# Shaping a minibinder against FlbT

FlbT from Rhodopseudomonas palustris is a probable repressor of flagellum biosynthesis, and it is the target of the 68-residue minibinder examined here.

Target sequence: MPLRVELKPFERIVIGQSVITNSDTRTTFLIDGDAPILREKDILTAETANTPVKRIYLCVQMMYLQNDIPAYQDLYLGFIKELIEAVPSFRETIEATSNHILSGNLYKALRELRPLIKREEELLSR

Starting binder: GLSFKEKAKLMMLKVMKERAEYIRNNLEEKDGKYYAKDGSEIPEKEALRLLNKLEFLEKLIEILESSQ

This is the structural model for those sequences.
């Protein structure tokens, strides 16, 4: 099923191994294929993944962008074990994320984690 | 008695264990090749994918059981 993408002026998006920068007008297009797709604003780096949930997100992001679950699964499993022990209320979301990984639906796994990052930020700001 | 939330967690864990058992029962290695329960050959790439999934499931189940 093709994915519909809408980019704001100058918004950047990663498709496969390429970064695309939109021009000065809003653009809409359809993309059909299996390449990973993430907006730049949804990409974490080692430097910005500075909380437990963000490190889990980074693991799943690398699984997705590199199409390689085995390379990152032991790191992921270690991080979720530590998170569930520290913040048991996050367990349900981590179970859902893990089921998406098991089904090979890595984009949905990342989407599951986005609200959890916001919940974590709320905990840390208290 | 268990709360509704606790019953849902046990059901999800049960589903994960059933998935793991299904893979174990439907993947057999003989002489460096892989076969389904019905004796049909499974391509090596697919068999390795199933084995990686099984390893992930088993480790995930262990984490979730130890955290209950």
């Amino acid at each position: 099923m093709p994915l519909r993408v809408e980019l704001k002026p100058f918004e950047r998006i990663v498709i496969g191994q390429s970064v695309i920068t939109n021009s000065d007008t809003r653009t809409t297009f359809l993309i059909d294929g299996d390449a990973p797709i993430l907006r730049e604003k949804d990409i974490l780096t080692a430097e910005t993944a500075n909380t437990p949930v963000k490190r889990i997100y980074l693991c799943v992001q690398m699984m997705y962008l590199q199409n390689d679950i085995p390379a990152y699964q032991d790191l992921y499993l270690g991080f979720i074990k530590e998170l569930i022990e520290a913040v048991p209320s996050f367990r349900e979301t981590i179970e859902a994320t893990s089921n998406h990984i098991l089904s090979g639906n890595l984009y949905k796994a990342l989407r599951e984690l986005r609200p959890l990052i916001k919940r974590e930020e709320e905990l840390l700001s208290r | 008695g268990l709360s509704f939330k606790e019953k849902a967690k046990l059901m999800m864990l049960k589903v994960m264990k059933e998935r793991a058992e299904y893979i174990r029962n439907n993947l057999e290695e003989k002489d460096g090749k892989y076969y389904a329960k019905d004796g049909s050959e499974i391509p090596e790439k697919e068999a390795l994918r199933l084995l990686n999934k099984l390893e992930f499931l088993e480790k995930l189940i262990e984490i979730l059981e130890s955290s209950q």

The site is a helical surface of FlbT running from P70 to S103, with a mix of hydrophobic, polar and charged side chains. Every structure and outcome below comes from computational prediction, and none has been measured. Each round makes substitutions in the working design, the best binder so far, and compares the result with it. Residues belong to the binder unless attributed to the target.

## Positions along the two helices

Round 1. What happens when F4E in the first helix is paired with L60G in the second?

Prediction: The modelled interface deteriorates. Neither the starting binder nor this variant can be placed reliably on FlbT, so contacts offer no explanation. Glycine generally destabilizes helices, which may contribute.

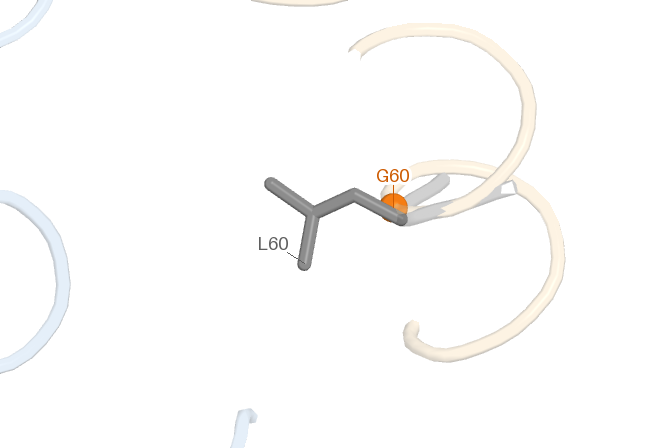
L60G with the old binder laid onto the new pose, the old side chain in gray and the new in orange; target residues, blue in close-ups, are too distant to appear here. Throughout, dashed lines are the polar contacts of just the one model drawn; the discussion ignores those that don't recur across predictions.

Round 2. How does L60G fare alongside N52K?

Prediction: Again the modelled interface deteriorates. The second helix gains a positive charge and loses a leucine side chain, but the binder's position remains uncertain and neither change can be tied to a contact.

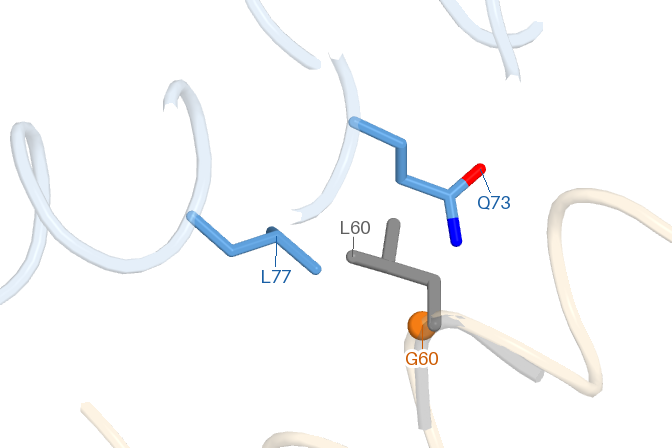
L60G with target Q73 and L77, the old binder laid onto the new pose.

Round 3. What do M16N and R19Q do in the first helix?

Prediction: This pair makes the modelled interface deteriorate. Neutral amides replace a hydrophobic methionine and a charged arginine about one turn apart. With no dependable pose on either side of the comparison, the cause stays open.

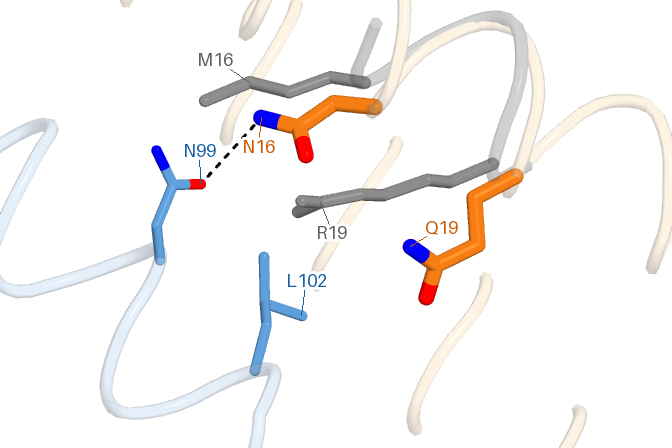
M16N and R19Q with target N99 and L102.

Round 4. What about M16F in the first helix with K53Q in the second?

Prediction: The modelled interface improves greatly, and both substitutions enter the working design. The binder now has a well-defined place on FlbT. F16 rests against target E95, N99 and L102, while Q53 makes a hydrogen bond to the backbone of target L102.

A rigid ring offers a broader packing surface than flexible methionine, and a glutamine amide can pair with backbone without burying a charge. Together they plausibly hold both helices around one target leucine, although their separate contributions are unknown.

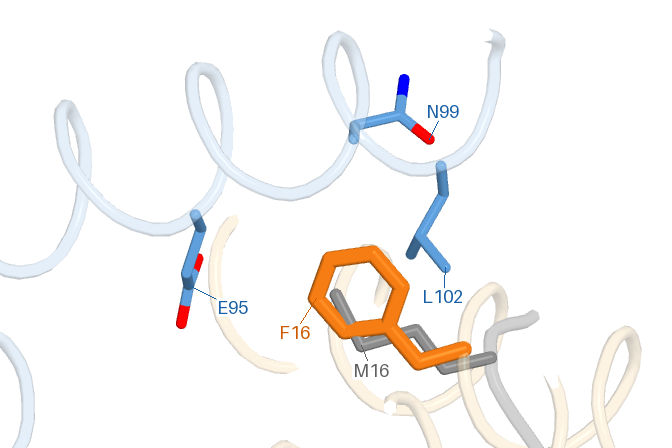
M16F with target E95, N99 and L102.

## The second helix and its neighbors

Round 5. How does the new working design respond to L60G and S66A?

Prediction: Its modelled interface deteriorates sharply. L60 sits against target S98 beforehand, whereas S66 has no lasting contact, and afterward the binder has no reliable placement. Losing leucine's packing and helix support is the likelier cause, though the pair does not isolate it.

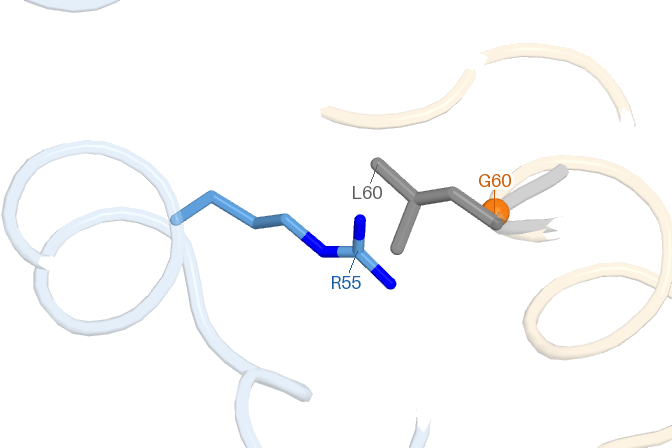
L60G with target R55, the old binder superimposed on the new pose.

Round 6. What follows from A8V together with K59Q?

Prediction: A large deterioration of the modelled interface follows, and the pose becomes uncertain. A8 has no regular partner on FlbT, but K59 forms a salt bridge with target D74 and lies against target L77. Lysine suits that spot by combining a charged tip with a hydrocarbon stem. Glutamine is shorter and neutral, which may explain the loss.

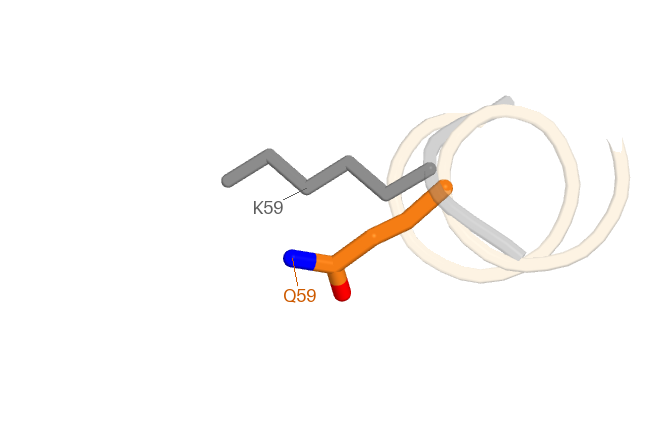
K59Q, the old binder laid onto the new pose, with no target residue near enough to draw.

Round 7. Where do S3T and L57A take the design?

Prediction: The modelled interface deteriorates. Position 3, in a loop, makes no consistent target contact in either form. A57 still touches target L102, as L57 does, but Q53 loses its hydrogen bond to that residue's backbone. The larger leucine may help maintain the spacing that this neighboring bond needs.

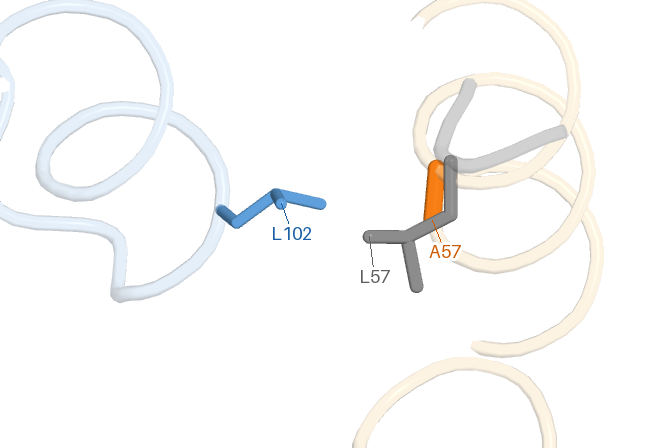
L57A with target L102.

## The aromatic contacts and the surrounding surface

Round 8. What does M11E do by itself?

Prediction: The modelled interface improves, and E11 is carried forward. Neither residue at this first-helix position contacts FlbT steadily, so contacts do not account for the gain. Glutamate may simply suit a solvent-facing spot on a lysine-rich helix better than methionine does.

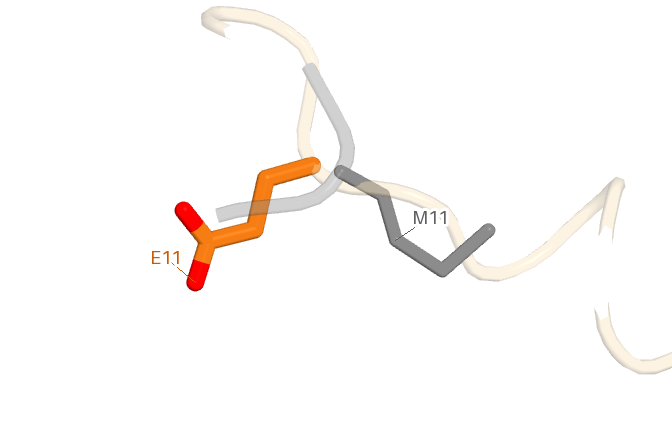
M11E, with no target residue within drawing range.

Round 9. What if F16L and L60A shrink a side chain on each helix?

Prediction: The modelled interface deteriorates severely. In the working design, F16 covers target E95, N99 and L102, and L60 meets target S98. The variant has no trustworthy pose. Both replacements remain nonpolar, suggesting that size or shape matters at one or both positions.

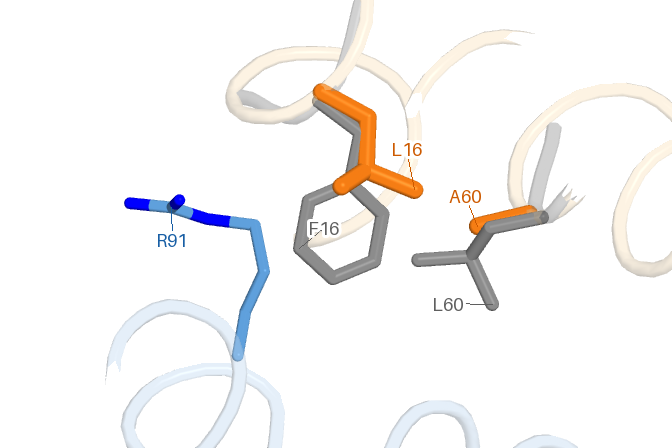
F16L and L60A with target R91, the old binder overlaid on the new pose.

Round 10. How do F56M and S67W fare on the second helix?

Prediction: They bring a steep deterioration in the modelled interface, leaving the binder's placement unresolved. Before the change, F56 nestles among target Q73, Y76, L77, I101 and L102, while S67 only grazes target I84, E85 and R91. Methionine may fill the largely hydrophobic patch less well than a flat ring, though a bulky tryptophan at the edge could also interfere.

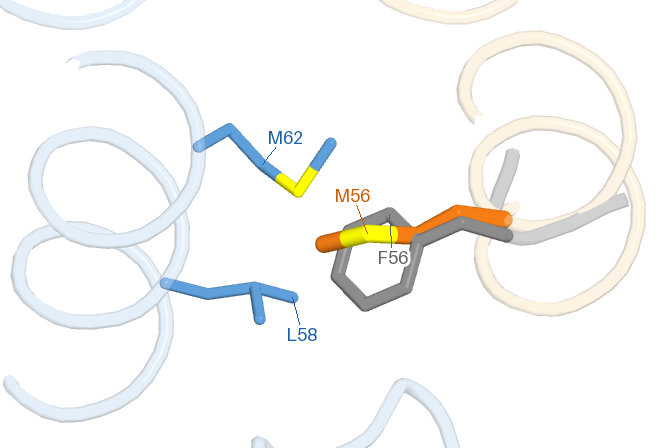
F56M with target L58 and M62, the old binder laid onto the new pose.

Round 11. Does R24K in the first helix make a difference?

Prediction: The modelled interface is essentially unchanged, and the working design keeps R24. Both residues are positive, and neither has a persistent target contact. Elsewhere, R19 gains a hydrogen bond to target N99 and S67 settles against target I84, while F56 loses touch with target Q73.

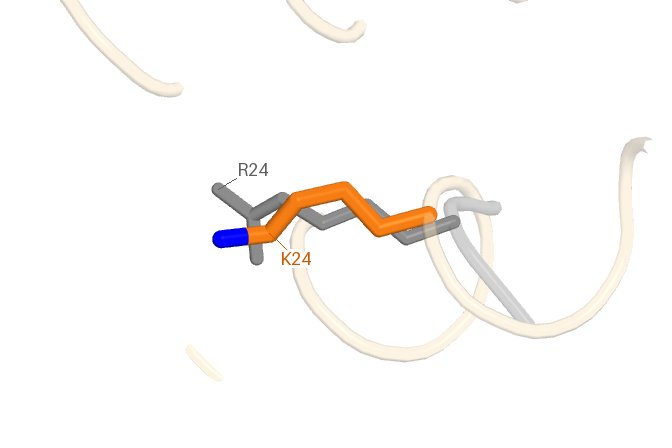
R24K, with no target residue close enough to show.

Round 12. What is the effect of F56R with K59V?

Prediction: The modelled interface deteriorates dramatically, and no clear pose remains. Arginine brings a charge to the position that faces target Y76, L77, I101 and L102. Valine cannot reproduce K59's salt bridge to target D74, and it is less comfortable in a helix. Either change could be responsible.

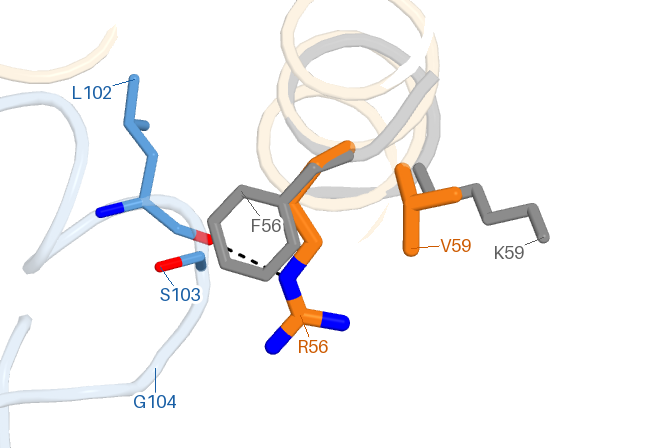
F56R and K59V with target L102, S103 and G104, the old binder superimposed on the new pose.

Round 13. What comes of combining F16Y with Q68F?

Prediction: Here the modelled interface deteriorates. Y16 touches and hydrogen-bonds to target N99 but gives up F16's packing against target E95 and L102. The terminal residue 68 merely brushes target R91 in both forms.

M12 also loses contact with target E95 and N99, and Q53 loses its bond to target L102. Meanwhile, K9 moves against the similarly charged target R91, and a backbone hydrogen bond appears between N52 and target Q73. Accommodating tyrosine's hydroxyl may shift the binder, costing more than the new bonds return.

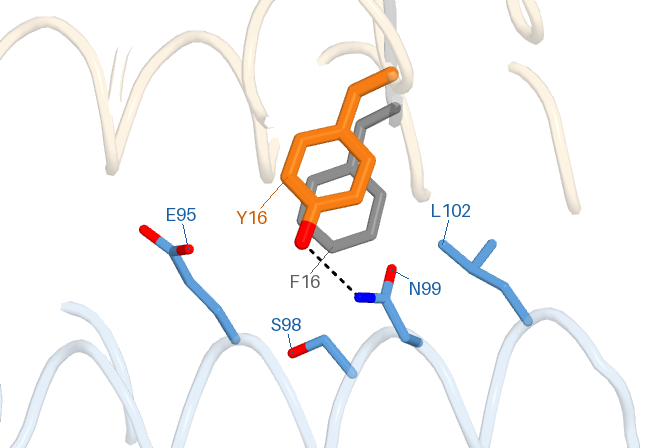
F16Y with target E95, S98, N99 and L102.

## The outer face and the polar contacts

Round 14. How does the first helix take F4E and V15S?

Prediction: The modelled interface improves, so both join the working design. Neither position engages FlbT consistently, before or after. R19 gains a hydrogen bond to target N99, and K9 approaches the positive target R91.

That hydrogen bond also appears in round 11 without benefit, so it is a weak explanation. Replacing exposed hydrophobic groups with polar ones may be what helps, as proposed for M11E. F4E also features in the deterioration of round 1, but there it accompanies L60G in a different background.

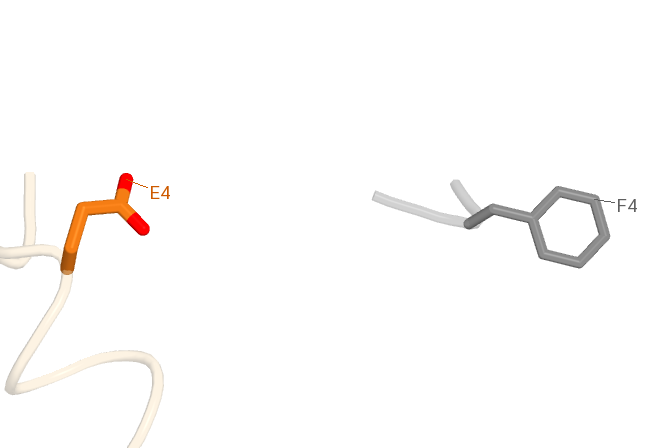
F4E, the old binder overlaid on the new pose, with no target residue in drawing range.

Round 15. What do L10K and E28Y change?

Prediction: The modelled interface stays about level, and neither is kept. Position 10 in the first helix and position 28 in a strand lack stable target contacts in both designs. K9 no longer sits near the like charge of target R91, with no evident net benefit.

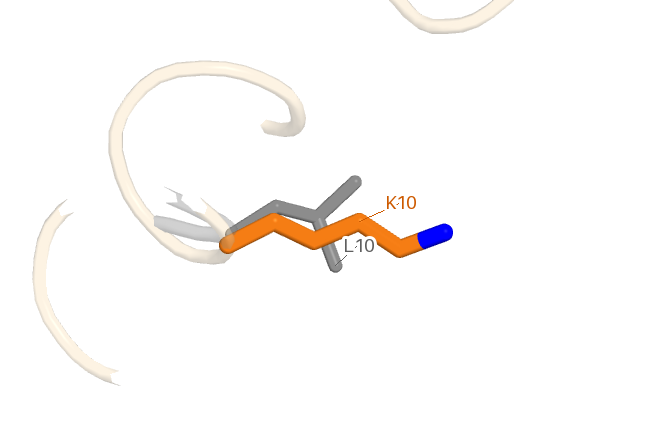
L10K, with no target residue near enough to appear.

Round 16. What happens with N52M alone?

Prediction: The modelled interface deteriorates greatly. N52, on the second helix, leans on target P70 and hydrogen-bonds to target Q73. Methionine keeps the proline contact but loses the bond. Elsewhere, K9 leaves the charge of target R91 and meets target E92, and S67 gains a hydrogen bond to target R91, yet these shifts do not compensate. The effect belongs to position 52, and the missing amide is the likeliest reason.

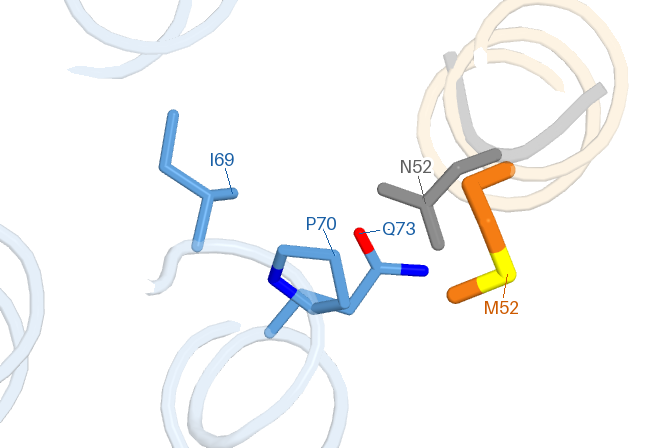
N52M with target I69, P70 and Q73.

Round 17. How does L57K combine with K59Q?

Prediction: The result is a major deterioration of the modelled interface, with no dependable pose. L57K puts a charge where leucine meets target L102, while K59Q removes the charge that pairs with target D74. Rounds 6 and 7 cast suspicion on changes at both positions, so neither can be singled out.

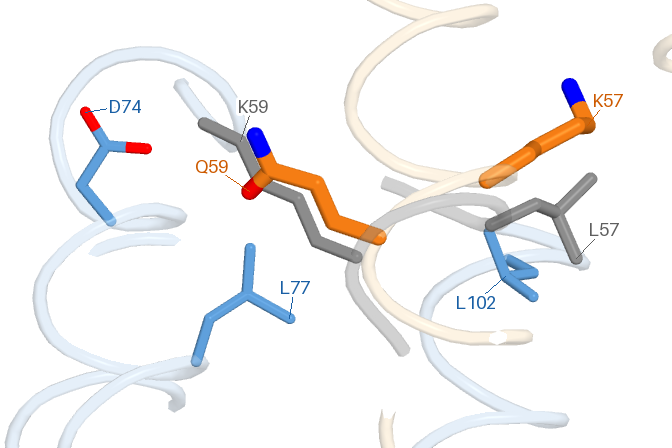
K59Q and L57K with target D74, L77 and L102.

Round 18. What about F16M with Q53G?

Prediction: The modelled interface deteriorates heavily, and the binder can no longer be placed with confidence. Gone are the ring lying on target N99 and L102 and the glutamine bonded to that leucine's backbone. This mirrors round 4 and supports the importance of the pair, again without separating its members.

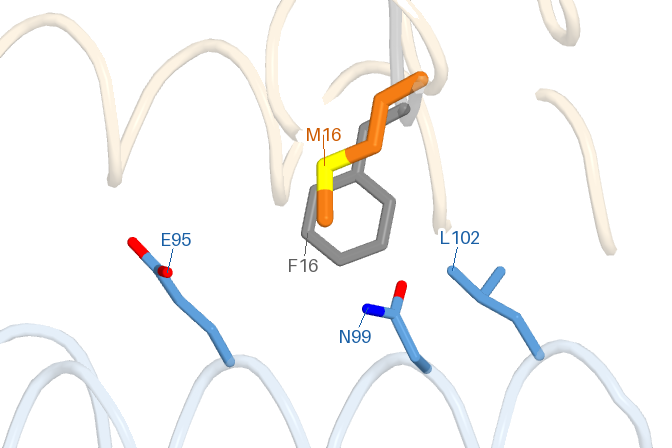
F16M with target E95, N99 and L102.

Round 19. What do K5N and R19F do along the first helix?

Prediction: The modelled interface holds roughly steady, and the working design stays as it is. N5 only skims target E92, where K5 makes fuller contact. F19 preserves R19's packing against target L102 but cannot hydrogen-bond to target N99. Elsewhere, F16 regains target E95, M12 loses target N99, and K9 draws away from the charge of target R91. The hydrogen bond at position 19 appears dispensable in this setting.

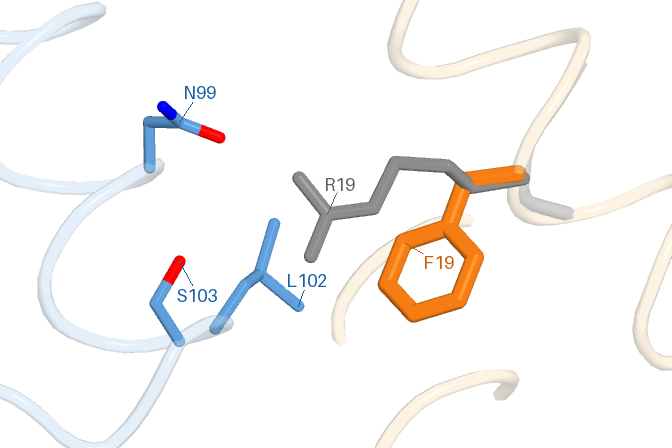
R19F with target N99, L102 and S103.

## The whole interface

The best design in the series is the one from round 14, which differs from the start by F4E, M11E, V15S, M16F and K53Q. Its modelled interface is greatly improved over the starting binder's and is predicted with confidence.

Final binder: GLSEKEKAKLEMLKSFKERAEYIRNNLEEKDGKYYAKDGSEIPEKEALRLLNQLEFLEKLIEILESSQ

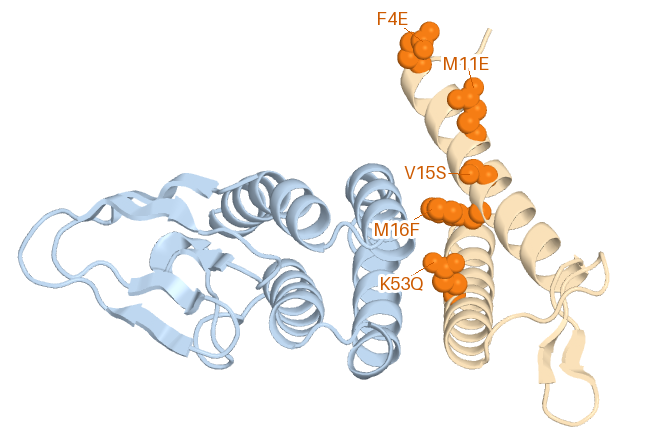
The final complex, with FlbT in pale blue, the binder in pale orange and side chains that differ from the start as orange spheres.

The predictions favor a binder that gathers hydrophobic side chains around target L102. That means phenylalanine at 16, another at 56 reaching toward target Y76, L77 and I101, and leucine at 57, with L60 nearby on target S98. M12, I63 and L64 extend the packing, although no round varies them.

Around this core, the favored polar residues are N52 for its hydrogen bond to target Q73, Q53 for the backbone of target L102, and K59 for the salt bridge to target D74. The evidence is most direct for N52, since the others change only in pairs. Off the contact face, the predictions prefer glutamate at 11 and the polar combination of E4 and S15, while positions 5, 10, 19, 24 and 28 tolerate the substitutions tried.

The changes to avoid, by these same predictions, are shrinking L57 or L60, replacing either core phenylalanine (even with tyrosine at 16), putting charge at 56 or 57, neutralizing K59, and removing the amides at 52 and 53.